# Side-Chain Edits in a Minibinder for Methyltransferase Type 11

The target was methyltransferase type 11 from *Thermoanaerobacter kivui*.

Target sequence: MNMNKKDYFNMMAEKWDEICYHEPAKLQYIMQKINPQKGDKVLDVGTGTGVLIPYILPYIGDKGEVVAVDFSEKMIEQAYRKHKYENVKFICADIIEVSLLYEYFDIAICYSVFPHFEDKRVVIAKIANLLKNDGKLVICHSQGRNTINNLHKNLPSPVSADFLPDVDTMKDYLVKANIEPTITIDNEEVYIIMGYKHN

Starting binder sequence: MSFSILKEAKSLEELYFLAVIYLRAIEGAMGADDSEAERIARELDRLTEGGNPEDIRRYVEEVADRAGLTDEQLRRIVSRYYSGFF

Predicted structure:
């Protein structure tokens, strides 16, 4: 069976949350490290079914905003059905092509999505352009890098080669996009790379 | 034994991917070595080429039974195996 990545995620979207469990304590730990502030404007890149949204909202409050982006129409359908909040907006688009305001976001989060990007450097550069000066980019997972890469390796195309880069490679990608890495965690429980945009 | 998620598949293609997802988790739970995992993958491919969805569903059930797993145990094992997975 061969199919492109968008078709794969569209096909799997309806059953996604039944297959994938996201441990609340790990999500809470990740959010504590991100530490969003009241009123923050947050870009949720590759939101999937929107699993992180309920964890973001308590930090940013009613005056904050979440813009959640995913290229899968069916994932966005699931996310919209599950997460109806006045300050959350959903966009079905490829992050590289999305039409969003330049230098608008305080925080951009790639939770549990980054291995799937083909042009990883281009994605980071696009996100950097959407961040305010001193804005924060977070690339994170609630599993370690080795676990994630082994799971993908053992699945068929189109996701079988979707690997999370090692920490040093990720730090290089951030630096080349003028984002200074400040937090780096890669252990058996979580993967968190975080940095601030400089200009 | 009835895996409702596999019965809810809307195409042979969807069923195949769901079966792979479930079989990988079962293999982990039973401690299957590379030889057994390869044998399971080849049999799933053969059954998928046969085009009968019930053959695929039955095969996943048979492998789960070989691992000694109930439906509830399997659901829990799959969700834990893929914990934090996109």
């Amino acid at each position: 069976m061969n199919m492109n990545k968008k078709d794969y995620f569209n096909m799997m979207a309806e059953k996604w949350d039944e297959i994938c469990y996201h441990e609340p304590a790990k999500l809470q730990y990740i959010m504590q490290k991100i530490n969003p502030q009241k009123g923050d404007k947050v870009l949720d890149v590759g939101t999937g079914t929107g699993v992180l949204i309920p964890y973001i909202l308590p930090y940013i409050g009613d005056k904050g905003e979440v813009v959640a982006v995913d290229f899968s129409e069916k994932m966005i359908e699931q996310a919209y059905r599950k997460h109806k909040y006045e300050n959350v907006k959903f966009i079905c688009a490829d992050i590289i092509e999305v039409s969003l305001l330049y230098e608008y976001f305080d925080i951009a989060i790639c939770y549990s999505v980054f291995p799937h990007f083909e042009d990883k450097r281009v994605v980071i550069a696009k996100i950097a352009n959407l961040l305010k000066n001193d804005g924060k980019l977070v690339i994170c997972h609630s599993q370690g890098r080795n676990t994630i890469n082994n799971l993908h390796k053992n699945l068929p195309s189109p996701v079988s080669a979707d690997f999370l880069p090692d920490v040093d490679t990720m730090k290089d990608y951030l630096v080349k996009a003028n984002i200074e890495p400040t937090i780096t965690i890669d252990n058996e429980e979580v993967y968190i790379i975080m940095g601030y945009k400089h200009n | 034994m009835s895996f409702s998620i596999l019965k809810e598949a809307k195409s042979l293609e969807e069923l195949y991917f769901l079966a792979v997802i479930y079989l990988r988790a079962i293999e982990g739970a039973m401690g299957a070595d590379d030889s057994e995992a390869e044998r399971i993958a080849r049999e799933l491919d053969r059954l998928t080429e046969g085009g009968n969805p019930e053959d695929i569903r039955r095969y996943v059930e048979e492998v789960a039974d070989r691992a000694g797993l109930t439906d509830e145990q399997l659901r829990r094992i799959v969700s834990r195996y893929y914990s934090g997975f996109f």

All structures and binding effects described here were computed, not measured.

## 1. Y16A+R75D

For Y16A+R75D, the predicted effect on binding was unfavorable. Shortening the binder's Tyr16, in helix 2, removed its packing against target Met1. Position 75, in helix 5, made no steady target contact before or after.

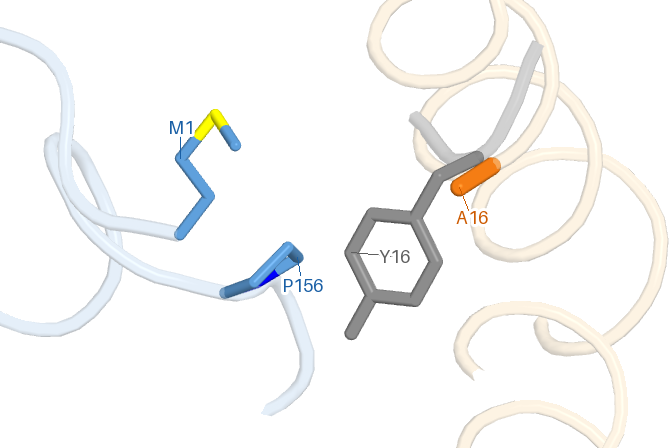
Y16A beside target Met1 and Pro156, with the old side chain gray, the new one orange and target residues blue. Dashes in these pictures mark polar contacts in a single prediction; the discussion ignores those that don't recur across predictions.

## 2. E13M+F17W+G84S

Introducing E13M+F17W+G84S led to a predicted decline in binding. In helix 2, Met13 kept the glutamate's partners, while Trp17 traded target Met1 and Met3 for Met12, Leu155 and Val159. In the binder's C-terminal loop, Ser84 lost the glycine's backbone hydrogen bond to target Tyr21.

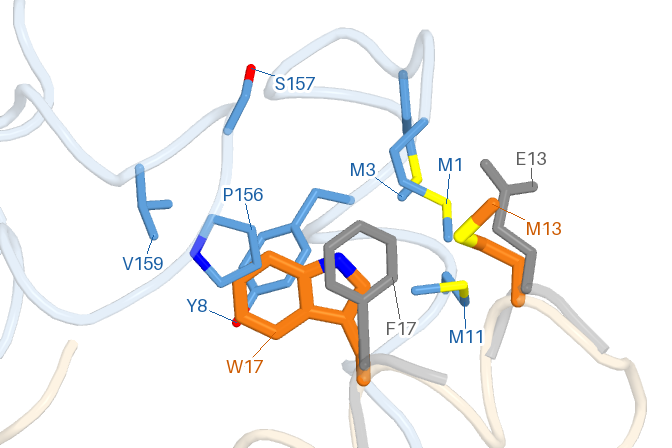
F17W and E13M with target Met1, Met3, Tyr8, Met11 and Pro156.

## 3. S83R

The S83R variant was expected to bind about as well as the best design so far. This loop position exchanged a hydrogen bond to the backbone of target Tyr21 for packing and a salt bridge with Glu23. Repulsion from nearby target Lys26 may have helped offset the gain.

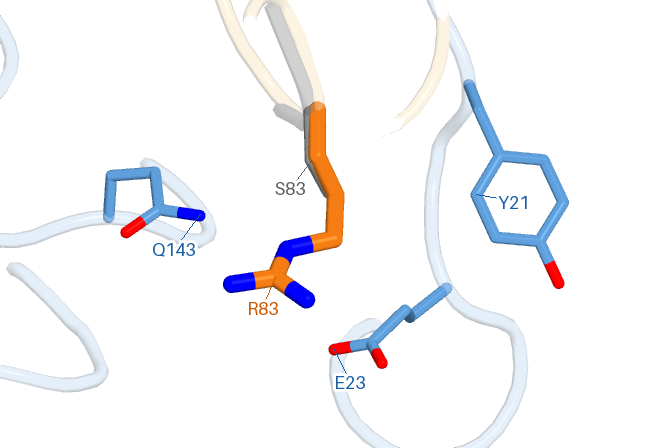
S83R with target Tyr21, Glu23 and Gln143.

## 4. R24K

With R24K in place, modelled binding stayed about the same. Lysine, also long, flexible and positive, packed from helix 2 against target Asn154 as arginine had.

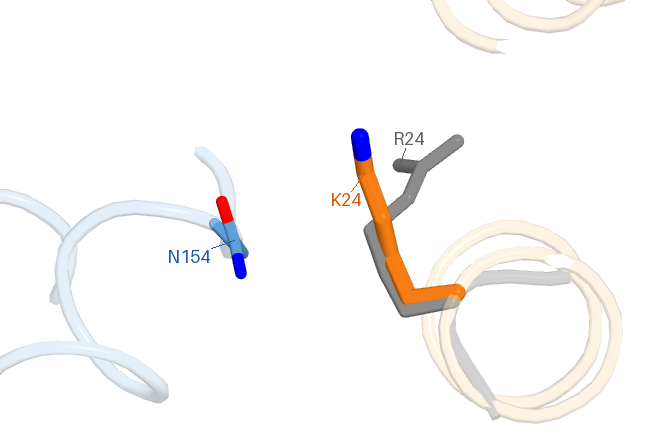
R24K with target Asn154.

## 5. L18F+G84T

L18F+G84T was predicted to be highly detrimental, and no reliable complex emerged. The binder's Leu18 had packed against target Met12 and Lys15, while Gly84 had bonded through its backbone to target Tyr21 and Ser112. Either site may have lacked room for a larger residue.

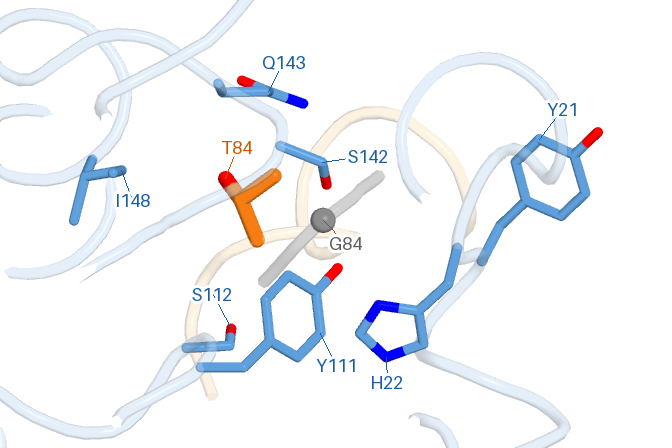
G84T with target Tyr21, Ser112 and Gln143.

## 6. F17E+Y81F+G84I

The computed verdict on F17E+Y81F+G84I was strongly unfavorable, with the binder's placement uncertain. The edits put a charge where Phe17 had met a largely nonpolar target patch, removed the hydroxyl from Tyr81 beside target Leu151, and replaced Gly84 with a branched residue. Their effects could not be separated.

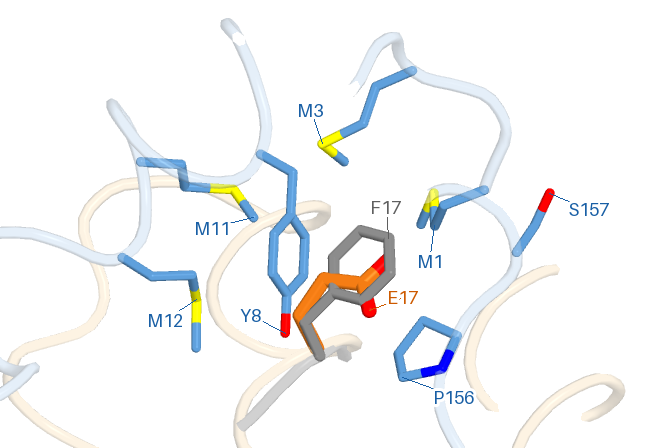
F17E with target Met3, Tyr8, Met11 and Pro156.

## 7. E14L+V78F

E14L+V78F brought a steep predicted decline and no dependable binding geometry. The binder's Glu14, in helix 2, had packed against target Met11 and formed a salt bridge with Lys15, which leucine cannot make. Val78, in helix 5, had only grazed target Ile19.

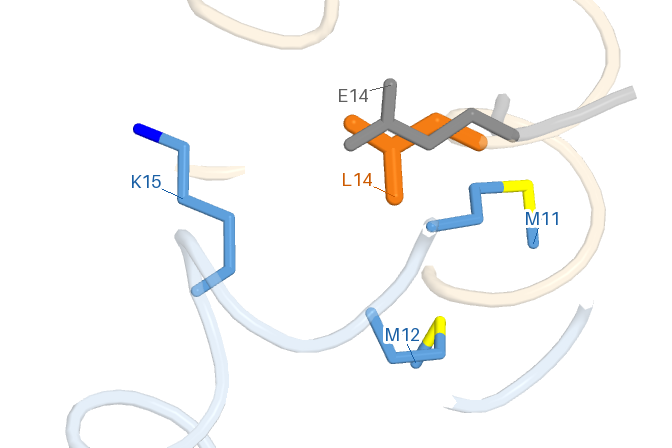
E14L with target Met11, Met12 and Lys15.

## 8. E14W

The E14W variant was expected to bind far less avidly than the best design so far, and could not be placed with confidence. Changing the binder's Glu14 was thus damaging on its own, plausibly because its charge had complemented target Lys15, though tryptophan's bulk may also have mattered.

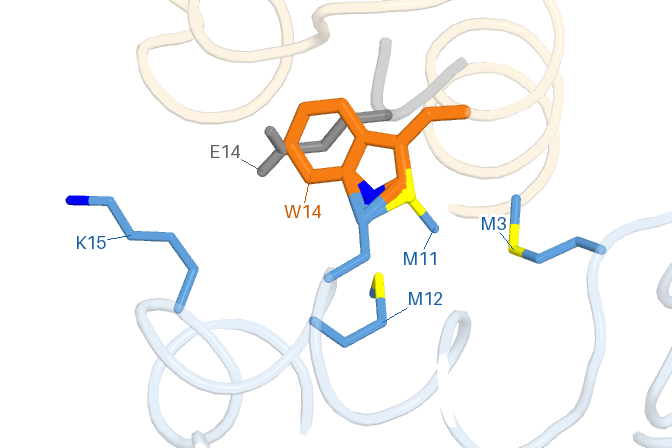
E14W with target Met11, Met12 and Lys15.

## 9. E14K+F86E

With E14K+F86E, modelled binding was far worse and the complex ill defined. Lys14 reversed the charge that had faced target Lys15. Glu86 replaced the binder's terminal aromatic ring, which had packed against target Trp16, His116 and His152, with an acid.

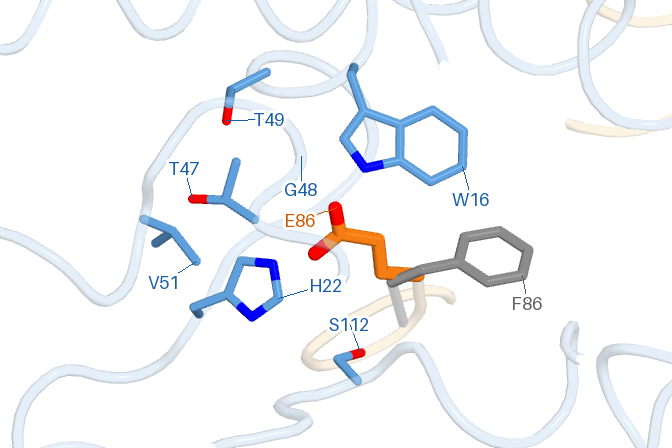
F86E with target Trp16, His22 and Ser112.

## 10. R24Y

R24Y was predicted to be detrimental. Tyrosine kept the packing on target Asn154, hydrogen-bonded to it and reached Leu151, although the binder's Leu18 lost target Met12. The added contacts did not explain the decline; the site may prefer a flexible, positive side chain.

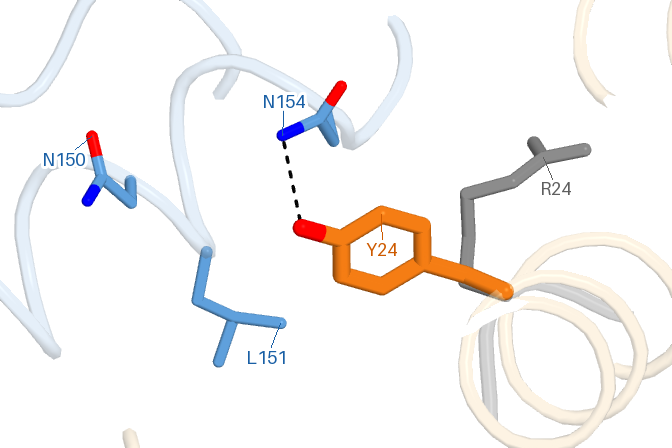
R24Y with target Asn150, Leu151 and Asn154.

## 11. I5N+S83W

For I5N+S83W, the binding prediction was unfavorable. In helix 1, Asn5 hydrogen-bonded to target Glu18 but gave up isoleucine's packing on Glu18 and Ile19. Trp83 spread across target Tyr21, His22, Glu23 and Gln143, losing serine's hydrogen bond to the Tyr21 backbone.

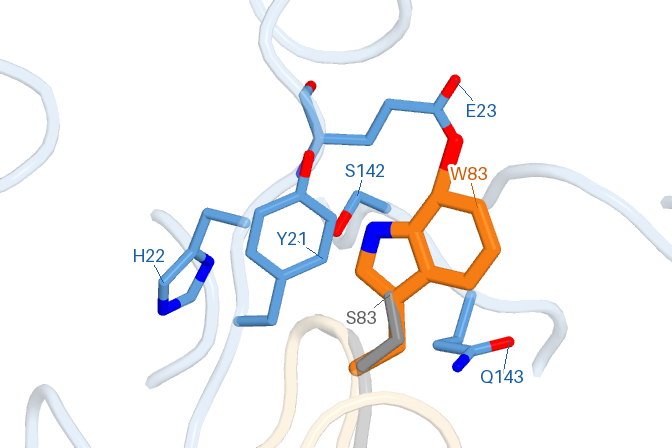
S83W with target Tyr21, His22, Glu23 and Gln143.

## 12. F17Q+S79R

F17Q+S79R produced a predicted improvement, and both edits were carried forward. Gln17 lost target Met1 and Pro156 but retained Met3, Tyr8 and Met11 and hydrogen-bonded to the Ser157 backbone. In helix 5, Ser79 had scarcely reached the target, whereas Arg79 packed on target Tyr21 and bonded to the backbone of Asp17 and Glu18. Both long side chains could supply hydrogen bonds to exposed backbone, so either might have been responsible.

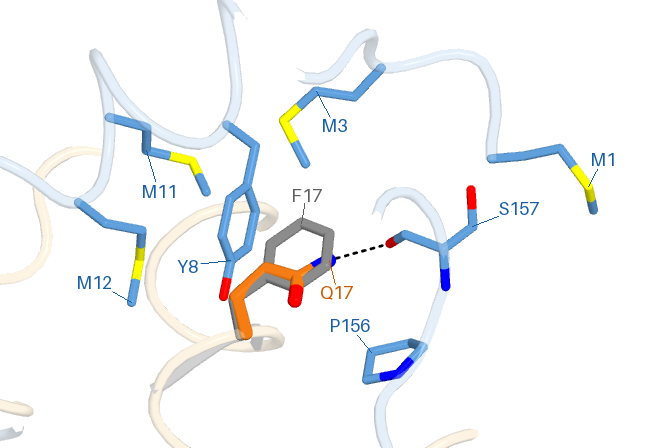
F17Q with target Met3, Tyr8, Met11 and Ser157.

## 13. E8R+I21M+S83R

The E8R+I21M+S83R variant was expected to bind more avidly than the best design so far, and replaced it. In helix 1, Glu8 had only brushed target Lys15. Arg8 bonded to it through the backbone and, despite their like charges, formed a salt bridge with target Glu18. The binder's Met21 packed on target Ile19 as isoleucine had, and Arg83 again paired with target Glu23. Since S83R alone had been neutral earlier, Arg8 was a plausible but unproven source of the gain.

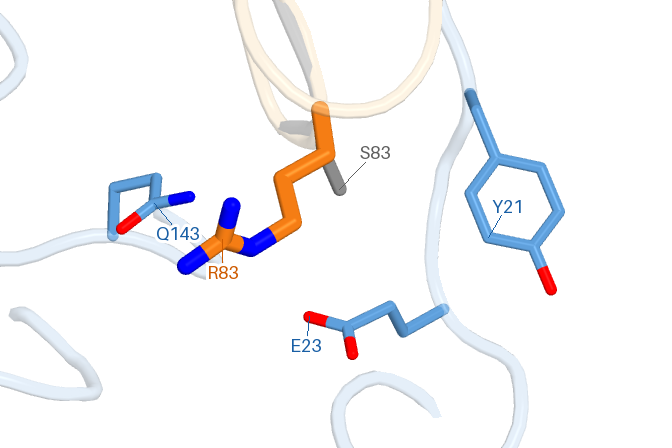
S83R with target Tyr21, Glu23 and Gln143.

## 14. I5L+Y82F

With I5L+Y82F, modelled binding was worse. Leu5 retained target Lys15 and Glu18 but lost Ile19, perhaps because its branching differs from isoleucine's. In helix 5, Phe82 lacked tyrosine's hydroxyl but kept target Ile19 and Leu151 and added Leu155.

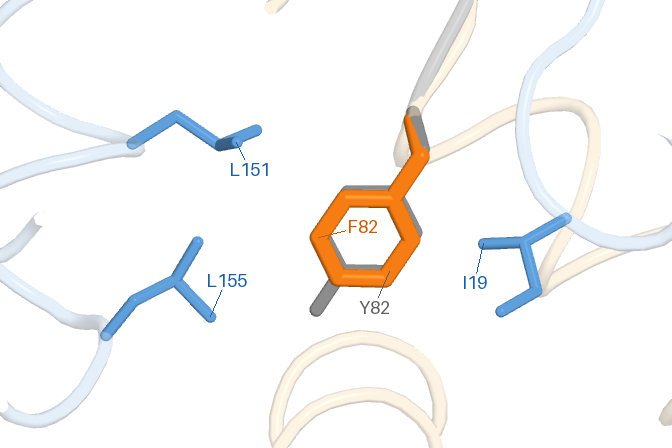
Y82F with target Ile19, Leu151 and Leu155.

## 15. E13M+E14I+Y82H

E13M+E14I+Y82H was predicted to be severely detrimental, leaving no credible bound arrangement. Glu13 had packed on target Met3 and Met11, and Tyr82 on target Ile19 and Leu151. Removing the Glu14 salt bridge to target Lys15 fitted the earlier losses at that position, though the other edits may have contributed.

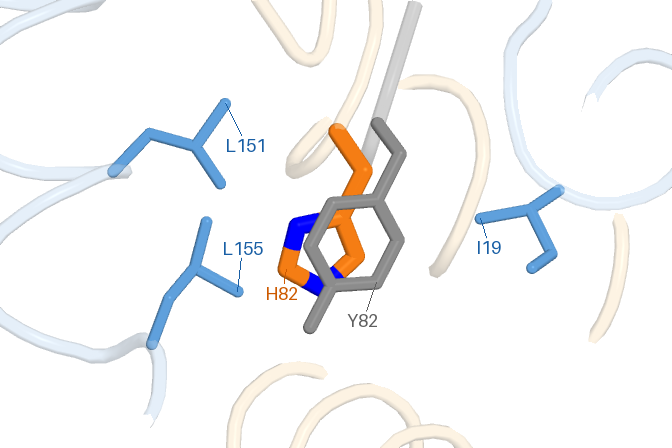
Y82H with target Ile19, Leu151 and Leu155.

## 16. F85A

The computed verdict on F85A was favorable, and the edit was kept. The loop residue Phe85 had packed against target Trp16, Cys20, Leu151, His152 and Leu155, whereas alanine made only a backbone hydrogen bond to His152. Elsewhere, the binder's Gln17 gained target Pro156 and its Val20 gained Leu155. Removing the ring may have let the binder settle better, although the contacts alone did not establish this.

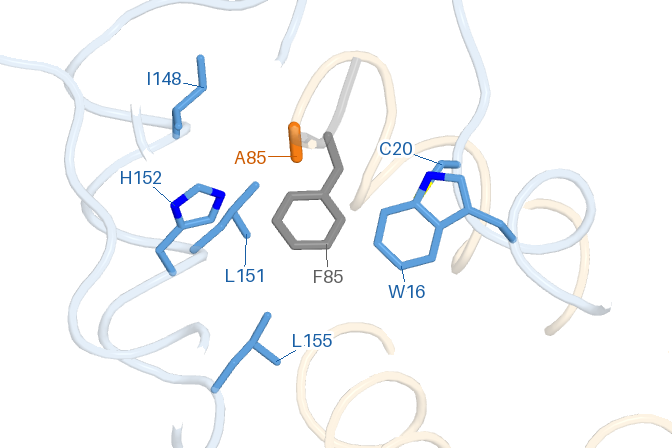
F85A with target Trp16, Cys20, Leu151, His152 and Leu155.

## 17. R24W

R24W caused a large predicted decline. Tryptophan still packed on target Asn154, but the binder's Val20 and Tyr82 both lost target Leu155, with Tyr82 moving to Leu151. As with tyrosine, a rigid, uncharged ring appeared to suit this position poorly.

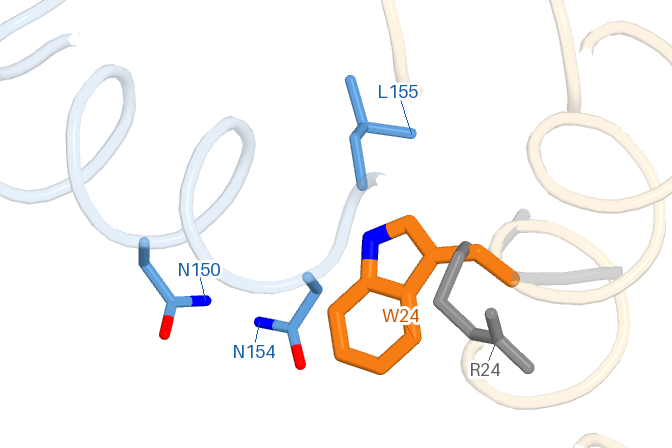
R24W with target Asn150, Asn154 and Leu155.

## 18. I5L+R24W

The I5L+R24W variant was expected to bind less avidly than the best design so far. Leu5 again lost target Ile19, while Trp24 packed on target Asn150, Leu151 and Asn154. The binder's Arg79 and Phe86 lost hydrogen bonds to target Asp17 and Ser112, respectively, though Phe86 gained one to His116. The contacts did not make clear why the decline was smaller than with R24W alone.

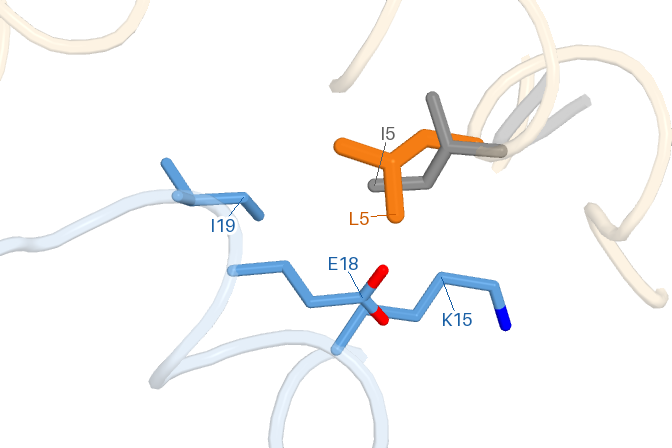
I5L with target Lys15, Glu18 and Ile19.

## The resulting design and the target's preferences

The best design came from trial 16 and carried E8R+F17Q+I21M+S79R+S83R+F85A. It was predicted to bind far better than the starting design, with a confidently modelled interface.

Final binder sequence: MSFSILKRAKSLEELYQLAVMYLRAIEGAMGADDSEAERIARELDRLTEGGNPEDIRRYVEEVADRAGLTDEQLRRIVRRYYRGAF

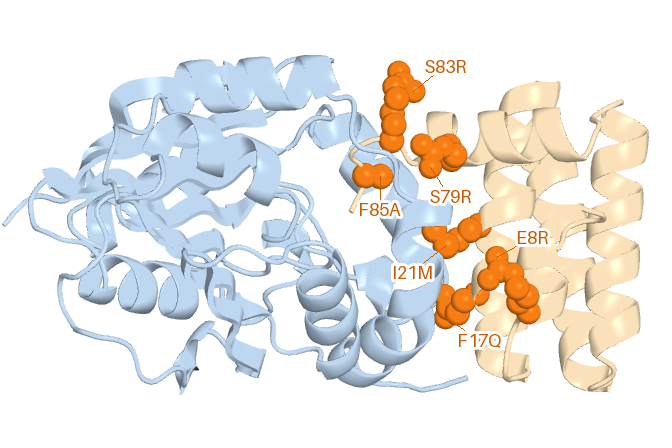
The final complex, with the target pale blue, the binder pale orange and side chains that differ from the start as orange spheres.

Along the binder's helices 1 and 2, the predictions favored charges that complemented the target. Glu14 opposite target Lys15 had the strongest support, since every variant replacing it fared far worse. Position 24, beside target Asn154, favored arginine or lysine over aromatic rings. Arg8 opposite target Glu18, Gln17 reaching the target's Ser157 backbone and Met21 on target Ile19 belonged to improved designs, but were never tested alone. Ile5, also against target Ile19, seemed worth retaining.

In helix 5 and the terminal loop, the predictions favored Arg79 against the target backbone near Asp17, again as part of a combination, and Tyr82 on the nonpolar target residues Ile19 and Leu155. Position 83 accepted serine or arginine. The favored ending was Gly84, Ala85 and Phe86: compact residues making backbone hydrogen bonds, followed by an aromatic ring against target Trp16 and His152. Of these, only Ala85 was supported by an isolated edit.

Overall, the predictions argued against losing the acid at binder position 14, placing rings at 24, restoring phenylalanine at 85 and, less certainly, enlarging Gly84. Broader packing did not by itself signal better predicted binding.